# Swapping side chains on a minibinder for a Mycobacteriales thioesterase

The target, a Mycobacteriales thioesterase or one domain of it: MTVVPVVRSAEPGRVVMSSPKWPGVHNHIGTFHAIAMCNIAEAAMGVLMEVTVQPSHQWIPKGMAVDYLAKAPSSLTATATIEPIDFGTISDGTDVVVTVSITDKNGNEVVNARITTWVRPKN

The 65-residue starting binder: SESEDRLQRLNLRVAMHALRGAIPGMPLAERRSLYAFVRELFPGFDPEIARDFFRELRRLVEAPQ

Backbone model:
Amino acid sequence: MTVVPVVRSAEPGRVVMSSPKWPGVHNHIGTFHAIAMCNIAEAAMGVLMEVTVQPSHQWIPKGMAVDYLAKAPSSLTATATIEPIDFGTISDGTDVVVTVSITDKNGNEVVNARITTWVRPKN
Amino acid sequence: SESEDRLQRLNLRVAMHALRGAIPGMPLAERRSLYAFVRELFPGFDPEIARDFFRELRRLVEAPQ
């Protein structure tokens, strides 16, 4: 399943990314749709953390919880957000949860994902 | 503007990461179709910013598998 993301906007705390369907290839049903949704959510989270986490800090993913809420059509929008964070208060390490809402062309949520990351200072 | 350039560079970096993961193992005809599709995803990008991206993408598409 091929996803070529297009970043529509990216600012600290909020990223909007479209995931257009590549018309030349259709993979088979079911399982690939679920995997594609996880890939879209992870990509949106990655961009969000890149533009949000201060240079003094680093992060790694720890886990993902995914709710498949509706049939996923071919084109989608992923919106990744986090609660505001004062990185100056993170001196050891803490969990930071990224929420990714994936919506269809009509704005209906088809997937809600929560990705837990571990954020800590660099060396 | 500077913010537009920054978004364009972010887009191309994110797209290249995804394409490097997807293209190996893809049949040649599919890779060429994907190349054509990607050329239409970023209309109006500054040619100076996009030049290295499309050079590298072409290399990935045409590489022996």

The site centres on the target's N-terminal stretch, where Val4, Pro5, Val6 and Val7 offer small nonpolar side chains and exposed backbone. Nearby are a helix carrying Val47 and Glu50 and a patch around Trp22. The binder's first helix meets target Pro5, Val7, Val47 and Glu50, while its second helix and flanking loops cover Thr2, Val4, Val6 and the Trp22 patch.

Nothing here has been measured: every structure and binding outcome is a computed prediction. Each variant makes two swaps in the binder and is compared with the working design, the best one so far.

## Arginine in place of His17, aspartate in place of Arg55

In this model, the Arg17/Asp55 pair appears to leave binding about the same. His17 has no steady target contact, and arginine only grazes target Glu50. Position 55 makes no lasting contact with either charge. The starting binder remains the working design.

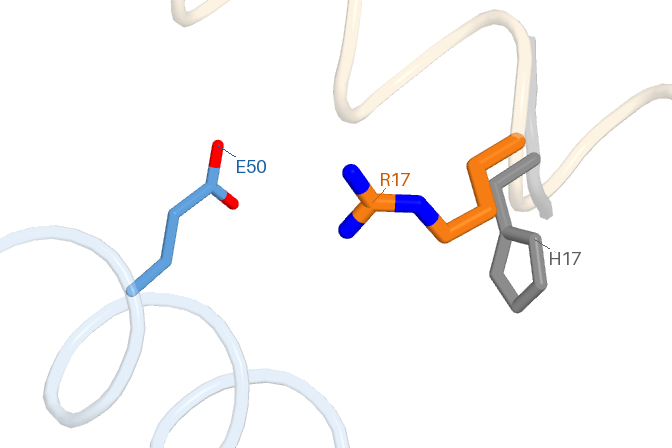
Arginine in place of His17 with target Glu50; in all close-ups, old side chains are gray, new ones orange and target residues blue. Here and below, any dashes link polar atoms that lie close in one sampled model; only those that persist from model to model count as bonds in the text.

## Valine in place of Leu19, glutamine in place of Leu34

Predicted affinity with Val19 and Gln34 turns out higher. Leu34 rests against target Thr2 and Trp22, whereas glutamine hydrogen-bonds to Thr2, including its backbone. Position 19 stays peripheral. Binder Ala18 and Phe42 gain contact with target Val4, while contacts with Pro5, Pro20 and Trp22 are shed. The hydrogen bonds may help, though neither swap is isolated. Both enter the working design.

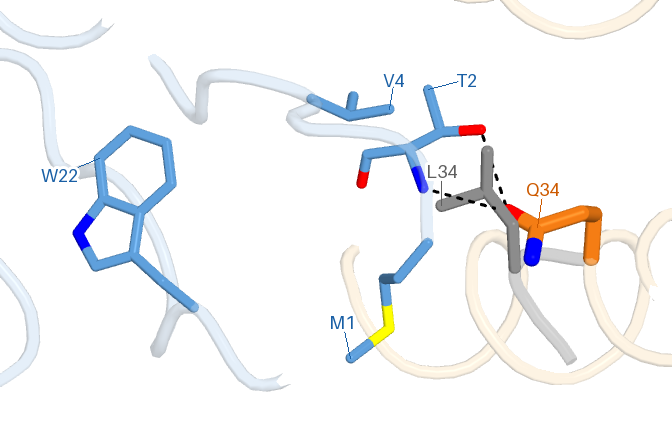
Glutamine in place of Leu34, with target Met1, Thr2, Val4 and Trp22.

## Tyrosine in place of Ala18, methionine in place of Phe42

Versus the working design, the Tyr18/Met42 variant is predicted to bind far more weakly. Both original residues touch target Val4, and Phe42 also covers Val6. The variant has no reliable placement, so crowding by tyrosine is only a guess.

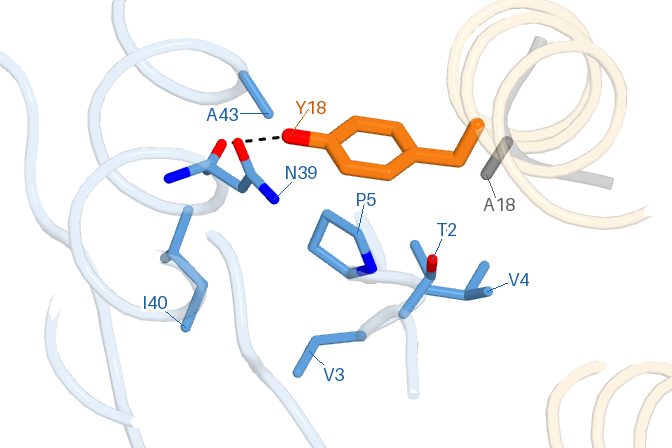
Tyrosine in place of Ala18, with target Thr2 to Pro5, Asn39, Ile40 and Ala43.

## Isoleucine in place of Leu41, tyrosine in place of Phe42

Modelled binding with Ile41 and Tyr42 is much weaker. Isoleucine keeps leucine's contact with target Val4 but loses Pro20. Tyrosine keeps Val4 and hydrogen-bonds to the Pro5 backbone, but loses Val6. The new bond apparently cannot repay the lost nonpolar packing.

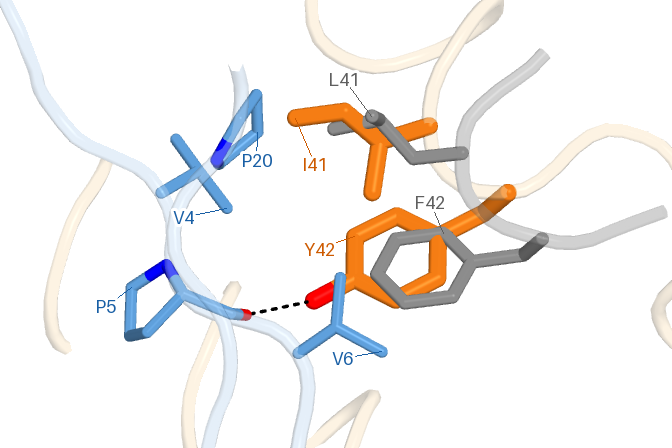
Isoleucine and tyrosine in place of Leu41 and Phe42, with target Val4, Pro5, Val6 and Pro20.

## Arginine in place of Met26, methionine in place of Phe42

The model suggests that Arg26 with Met42 leaves the binder far worse at binding. Met26 had been lying against target Thr2, and Phe42 against Val4 and Val6. No dependable complex emerges. The recurrence of Met42 casts suspicion on losing the ring, without clearing arginine.

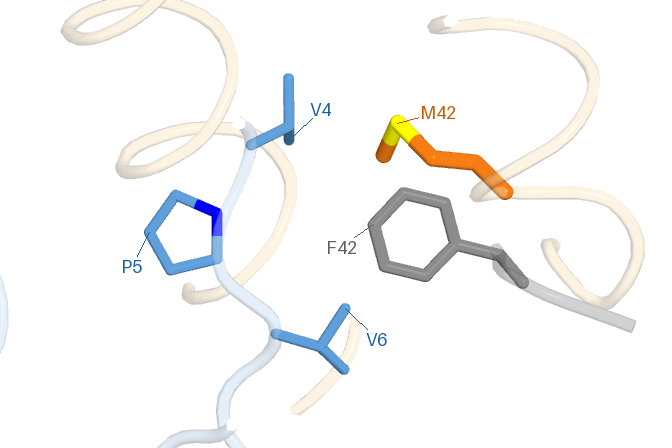
Methionine in place of Phe42, with target Val4, Pro5 and Val6.

## Serine in place of Leu41, tyrosine in place of Phe42

Computed affinity with Ser41 and Tyr42 comes out much lower. Small, polar serine loses target Pro20 and merely brushes Val4 and Val6, and binder Ala18 leaves Val4. Tyrosine retains both valines and again bonds to the Pro5 backbone. Leucine's lost bulk, tyrosine's hydroxyl or both could be responsible.

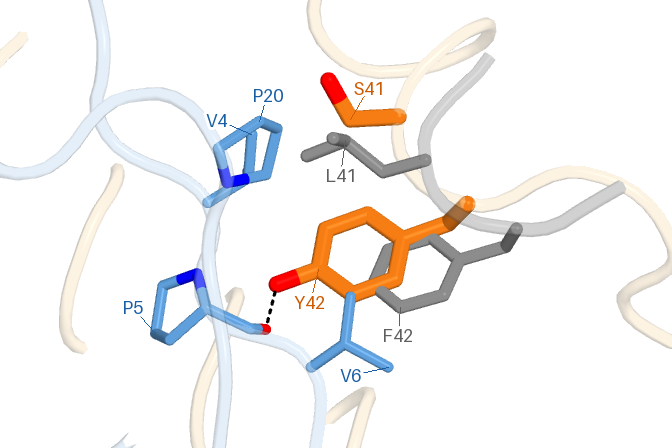
Serine and tyrosine in place of Leu41 and Phe42, with target Val4, Pro5, Val6 and Pro20.

## Methionine in place of Leu7, aspartate in place of Asn11

Against the working design, the Met7/Asp11 variant is expected to be much the weaker binder. Both original residues contact target Val7, and Asn11 hydrogen-bonds to its backbone. The variant's placement is uncertain, but aspartate lacks asparagine's hydrogen-bond donor and would bring charge beside a nonpolar residue.

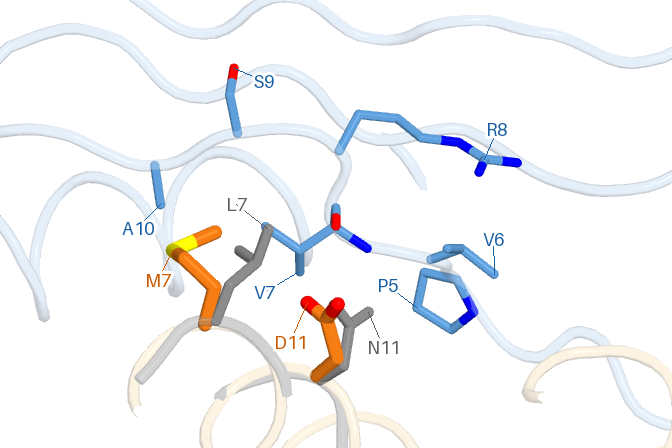
Methionine and aspartate in place of Leu7 and Asn11, laid onto the earlier design's pose, with target Pro5 to Ala10.

## Leucine in place of Ala18, glutamine in place of Val19

Binding with Leu18 and Gln19 is predicted to be far weaker. Ala18 sits against target Val4, while Val19 only skims Thr2 and Val4. With no trustworthy pose to inspect, limited room at position 18 remains a hypothesis.

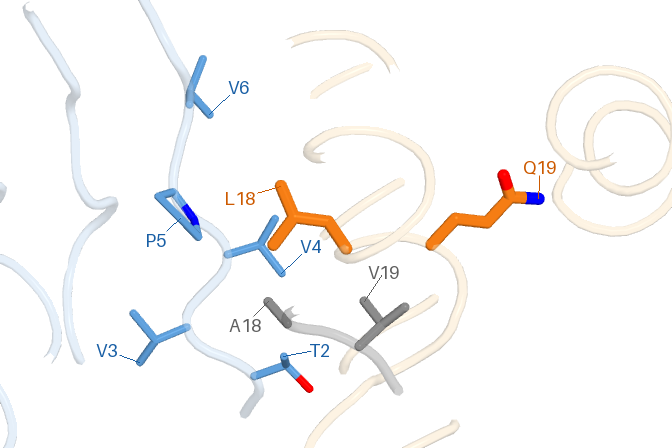
Leucine and glutamine in place of Ala18 and Val19, laid onto the earlier design's pose, with target Thr2 to Val6.

## Tyrosine in place of Leu7, threonine in place of Leu10

In this model, Tyr7 with Thr10 appears to make a much poorer binder. Tyrosine keeps contact with target Val7 and adds a backbone hydrogen bond, and the second helix gains contacts around Trp22. However, threonine scarcely reaches target Val47, which Leu10 covers. That nonpolar contact may matter more than the additions.

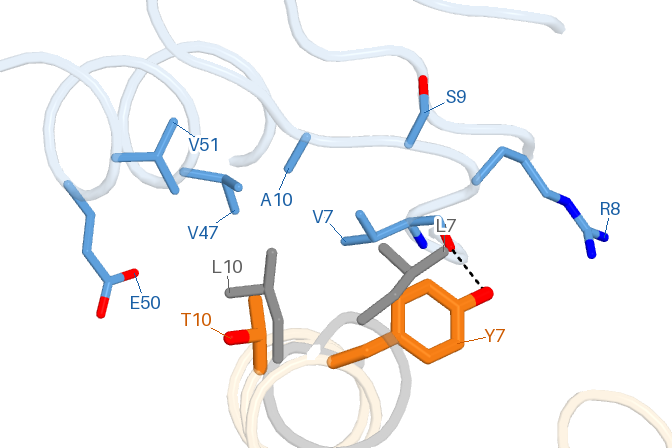
Tyrosine and threonine in place of Leu7 and Leu10, with target Val7 to Ala10, Val47, Glu50 and Val51.

## Arginine in place of His17, histidine in place of Phe37

Predicted affinity with Arg17 and His37 turns out higher. Arginine now forms a salt bridge with target Glu50, where His17 has no steady partner. Phe37 by this stage lies against target Met1, which histidine hardly touches. The bridge is a tempting explanation, but Arg17 brought no gain alongside Asp55, so its partner swap may matter. Both join the working design.

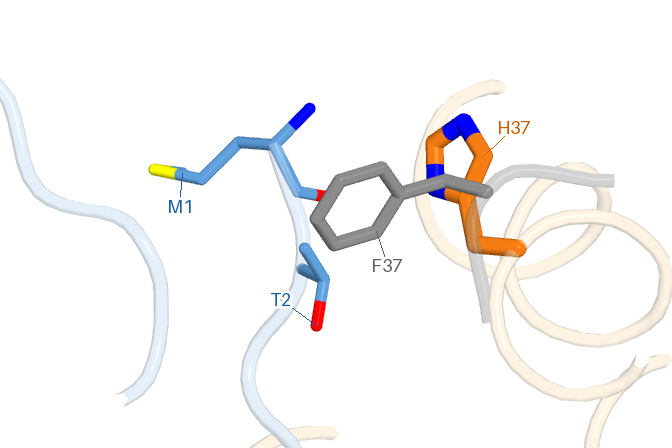
Histidine in place of Phe37, with target Met1 and Thr2.

## Isoleucine in place of Val14, phenylalanine in place of Leu41

Versus the new working design, the Ile14/Phe41 variant is modelled as a far weaker binder. Val14 fits against target Pro5 and Val47, and Leu41 now against Val4 and Val6. Both replacements are larger and may not fit, though no convincing complex is available to check.

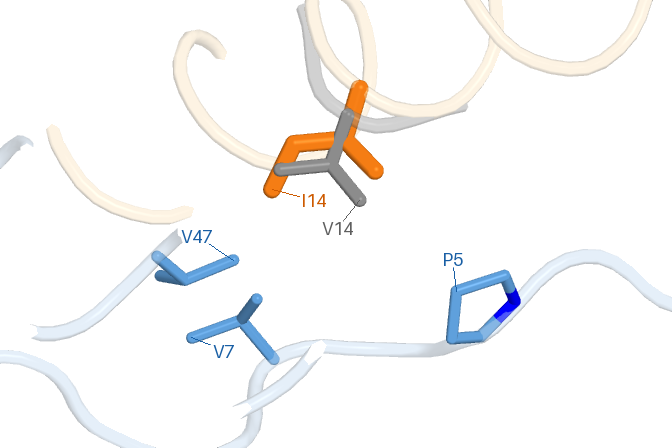
Isoleucine in place of Val14, with target Pro5, Val7 and Val47.

## Threonine in place of both Arg17 and Ala18

Computed binding with Thr17 and Thr18 is weaker. Short, uncharged Thr17 loses the bridge to target Glu50, a plausible cost. Thr18 touches Pro5 as well as Val4, but binder Leu41 slips off Val6.

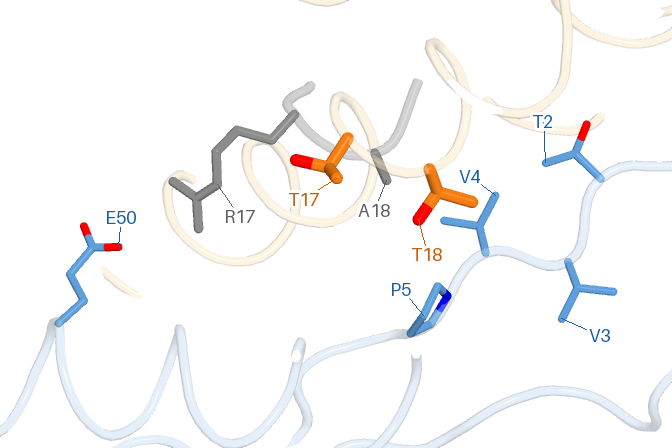
Threonines in place of Arg17 and Ala18, with target Thr2 to Pro5 and Glu50.

## Isoleucine in place of Val19, tyrosine in place of Ala22

The model suggests that Ile19 with Tyr22 leaves binding far worse. Isoleucine firms up a faint contact with target Val4, and tyrosine meets Val3 as alanine did. Yet binder Arg17 loses its bridge and Ala18 loses Val4, so the added bulk may displace the helix.

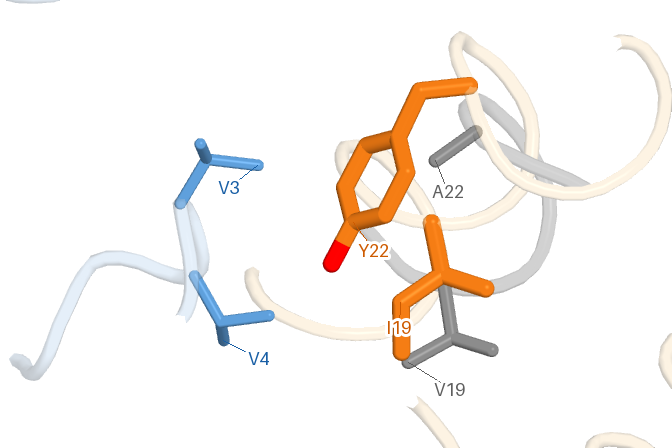
Isoleucine and tyrosine in place of Val19 and Ala22, with target Val3 and Val4.

## Threonine in place of Val14, methionine in place of Phe42

Expected affinity with Thr14 and Met42 comes out lower. Threonine, shaped like valine but polar, keeps target Val47 and trades Pro5 for Val7. Methionine loses Val6 and only grazes Val4. Binder Val38 gains Val4, but Ala18 and Leu41 each lose a valine contact, suggesting looser packing overall.

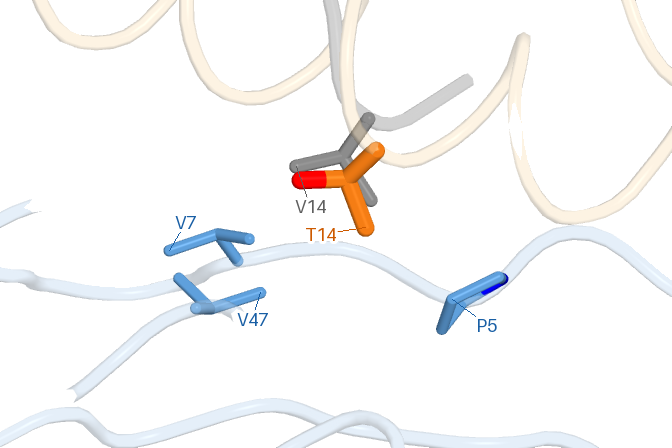
Threonine in place of Val14, with target Pro5, Val7 and Val47.

## Arginine in place of Leu10, methionine in place of Asn11

Beside the working design, the Arg10/Met11 variant is predicted to bind much more weakly. Its position on the target is unresolved. Arginine would put charge where Leu10 covers target Val47 and Val51, and methionine cannot reproduce Asn11's hydrogen bond to the Val7 backbone.

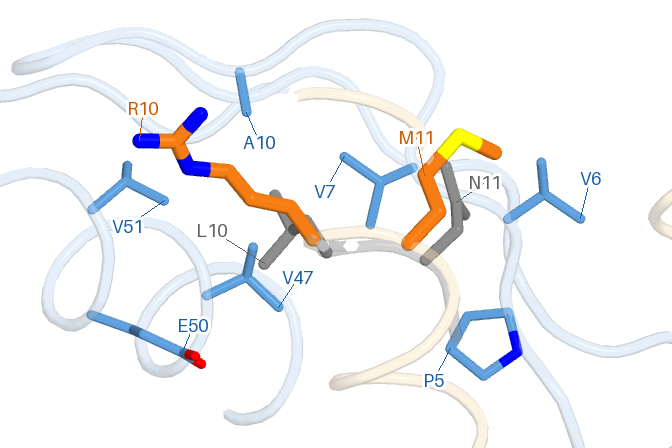
Arginine and methionine in place of Leu10 and Asn11, laid onto the earlier design's pose, with target Pro5 to Val7, Ala10, Val47, Glu50 and Val51.

## Leucine in place of Val14, methionine in place of Ala18

Modelled binding with Leu14 and Met18 is weaker. Leucine keeps target Pro5 but loses Val47, and position 18 moves from Val4 to Pro5. Binder Arg17's bridge and Leu41's contact with Val6 also disappear, as though the longer side chains unseat the binder.

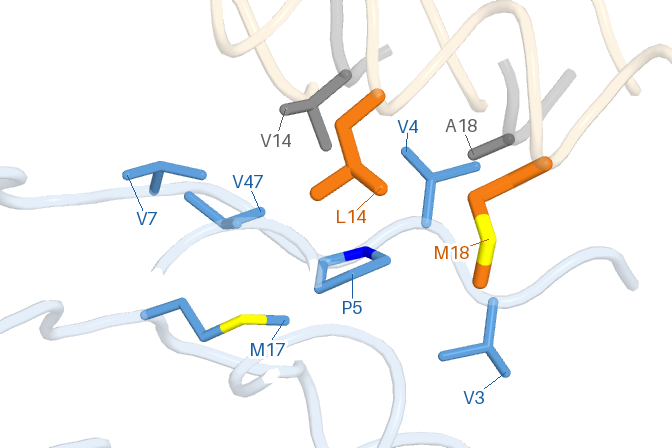
Leucine and methionine in place of Val14 and Ala18, with target Val3 to Pro5, Val7, Met17 and Val47.

## Tryptophan in place of Ala15, valine in place of Ala18

In this model, Trp15 with Val18 appears to weaken binding greatly. Both alanines lie against target Val4, probably leaving little spare room. The variant finds no credible pose, so crowding is again an inference.

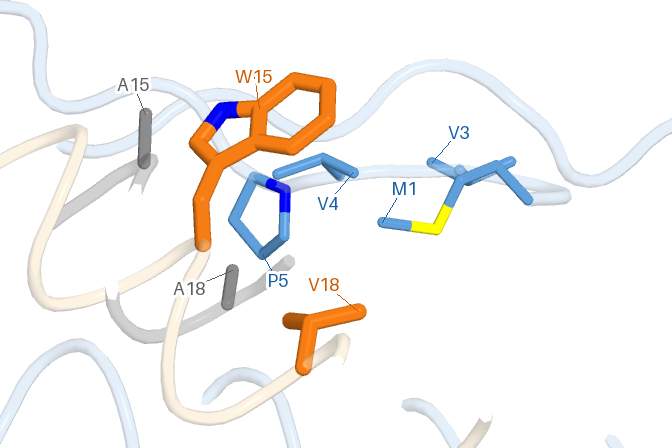
Tryptophan and valine in place of Ala15 and Ala18, with target Met1 and Val3 to Pro5.

## The resulting design

The best design carries Arg17, Val19, Gln34 and His37: SESEDRLQRLNLRVAMRAVRGAIPGMPLAERRSQYAHVRELFPGFDPEIARDFFRELRRLVEAPQ

It is predicted to bind far better than the start, with a confidently modelled interface.

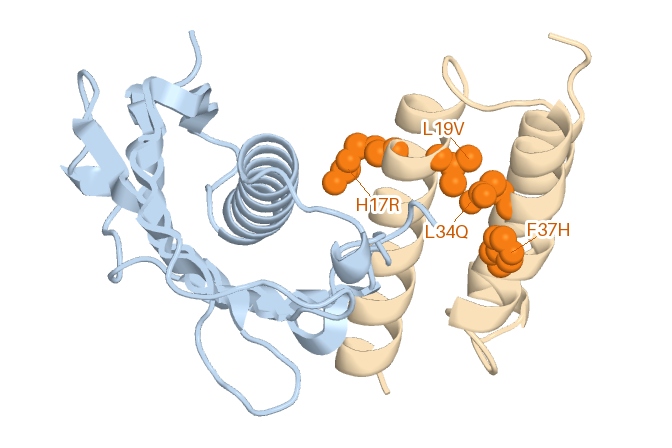
The whole final complex, with the target pale blue, the binder pale orange and side chains that differ from the start as orange spheres.

## What this target wants

The predictions favor a close nonpolar fit along the target's N-terminal stretch. Binder Leu41 and Phe42 cover Val4 and Val6, while Ala15, Ala18 and Ala22 present small side chains to Val4 and Val3. Val14 meets target Pro5 and Val47, Leu10 covers Val47 and Val51, and Leu7 rests on Val7 and Ser9.

They also favor a few well-placed polar groups: binder Asn11 bonding to the target's Val7 backbone, and Arg13 and Arg17 pairing with Glu50. Val19, Gln34 and His37 arrive with predicted gains but are not among the final main contacts.

The models argue against enlarging the three alanines, reshaping binder positions 14, 41 or 42, putting polar side chains at position 10, and giving up nonpolar packing for an extra hydrogen bond. Because all swaps come in pairs, these are patterns across variants, and the effect of any single residue remains uncertain.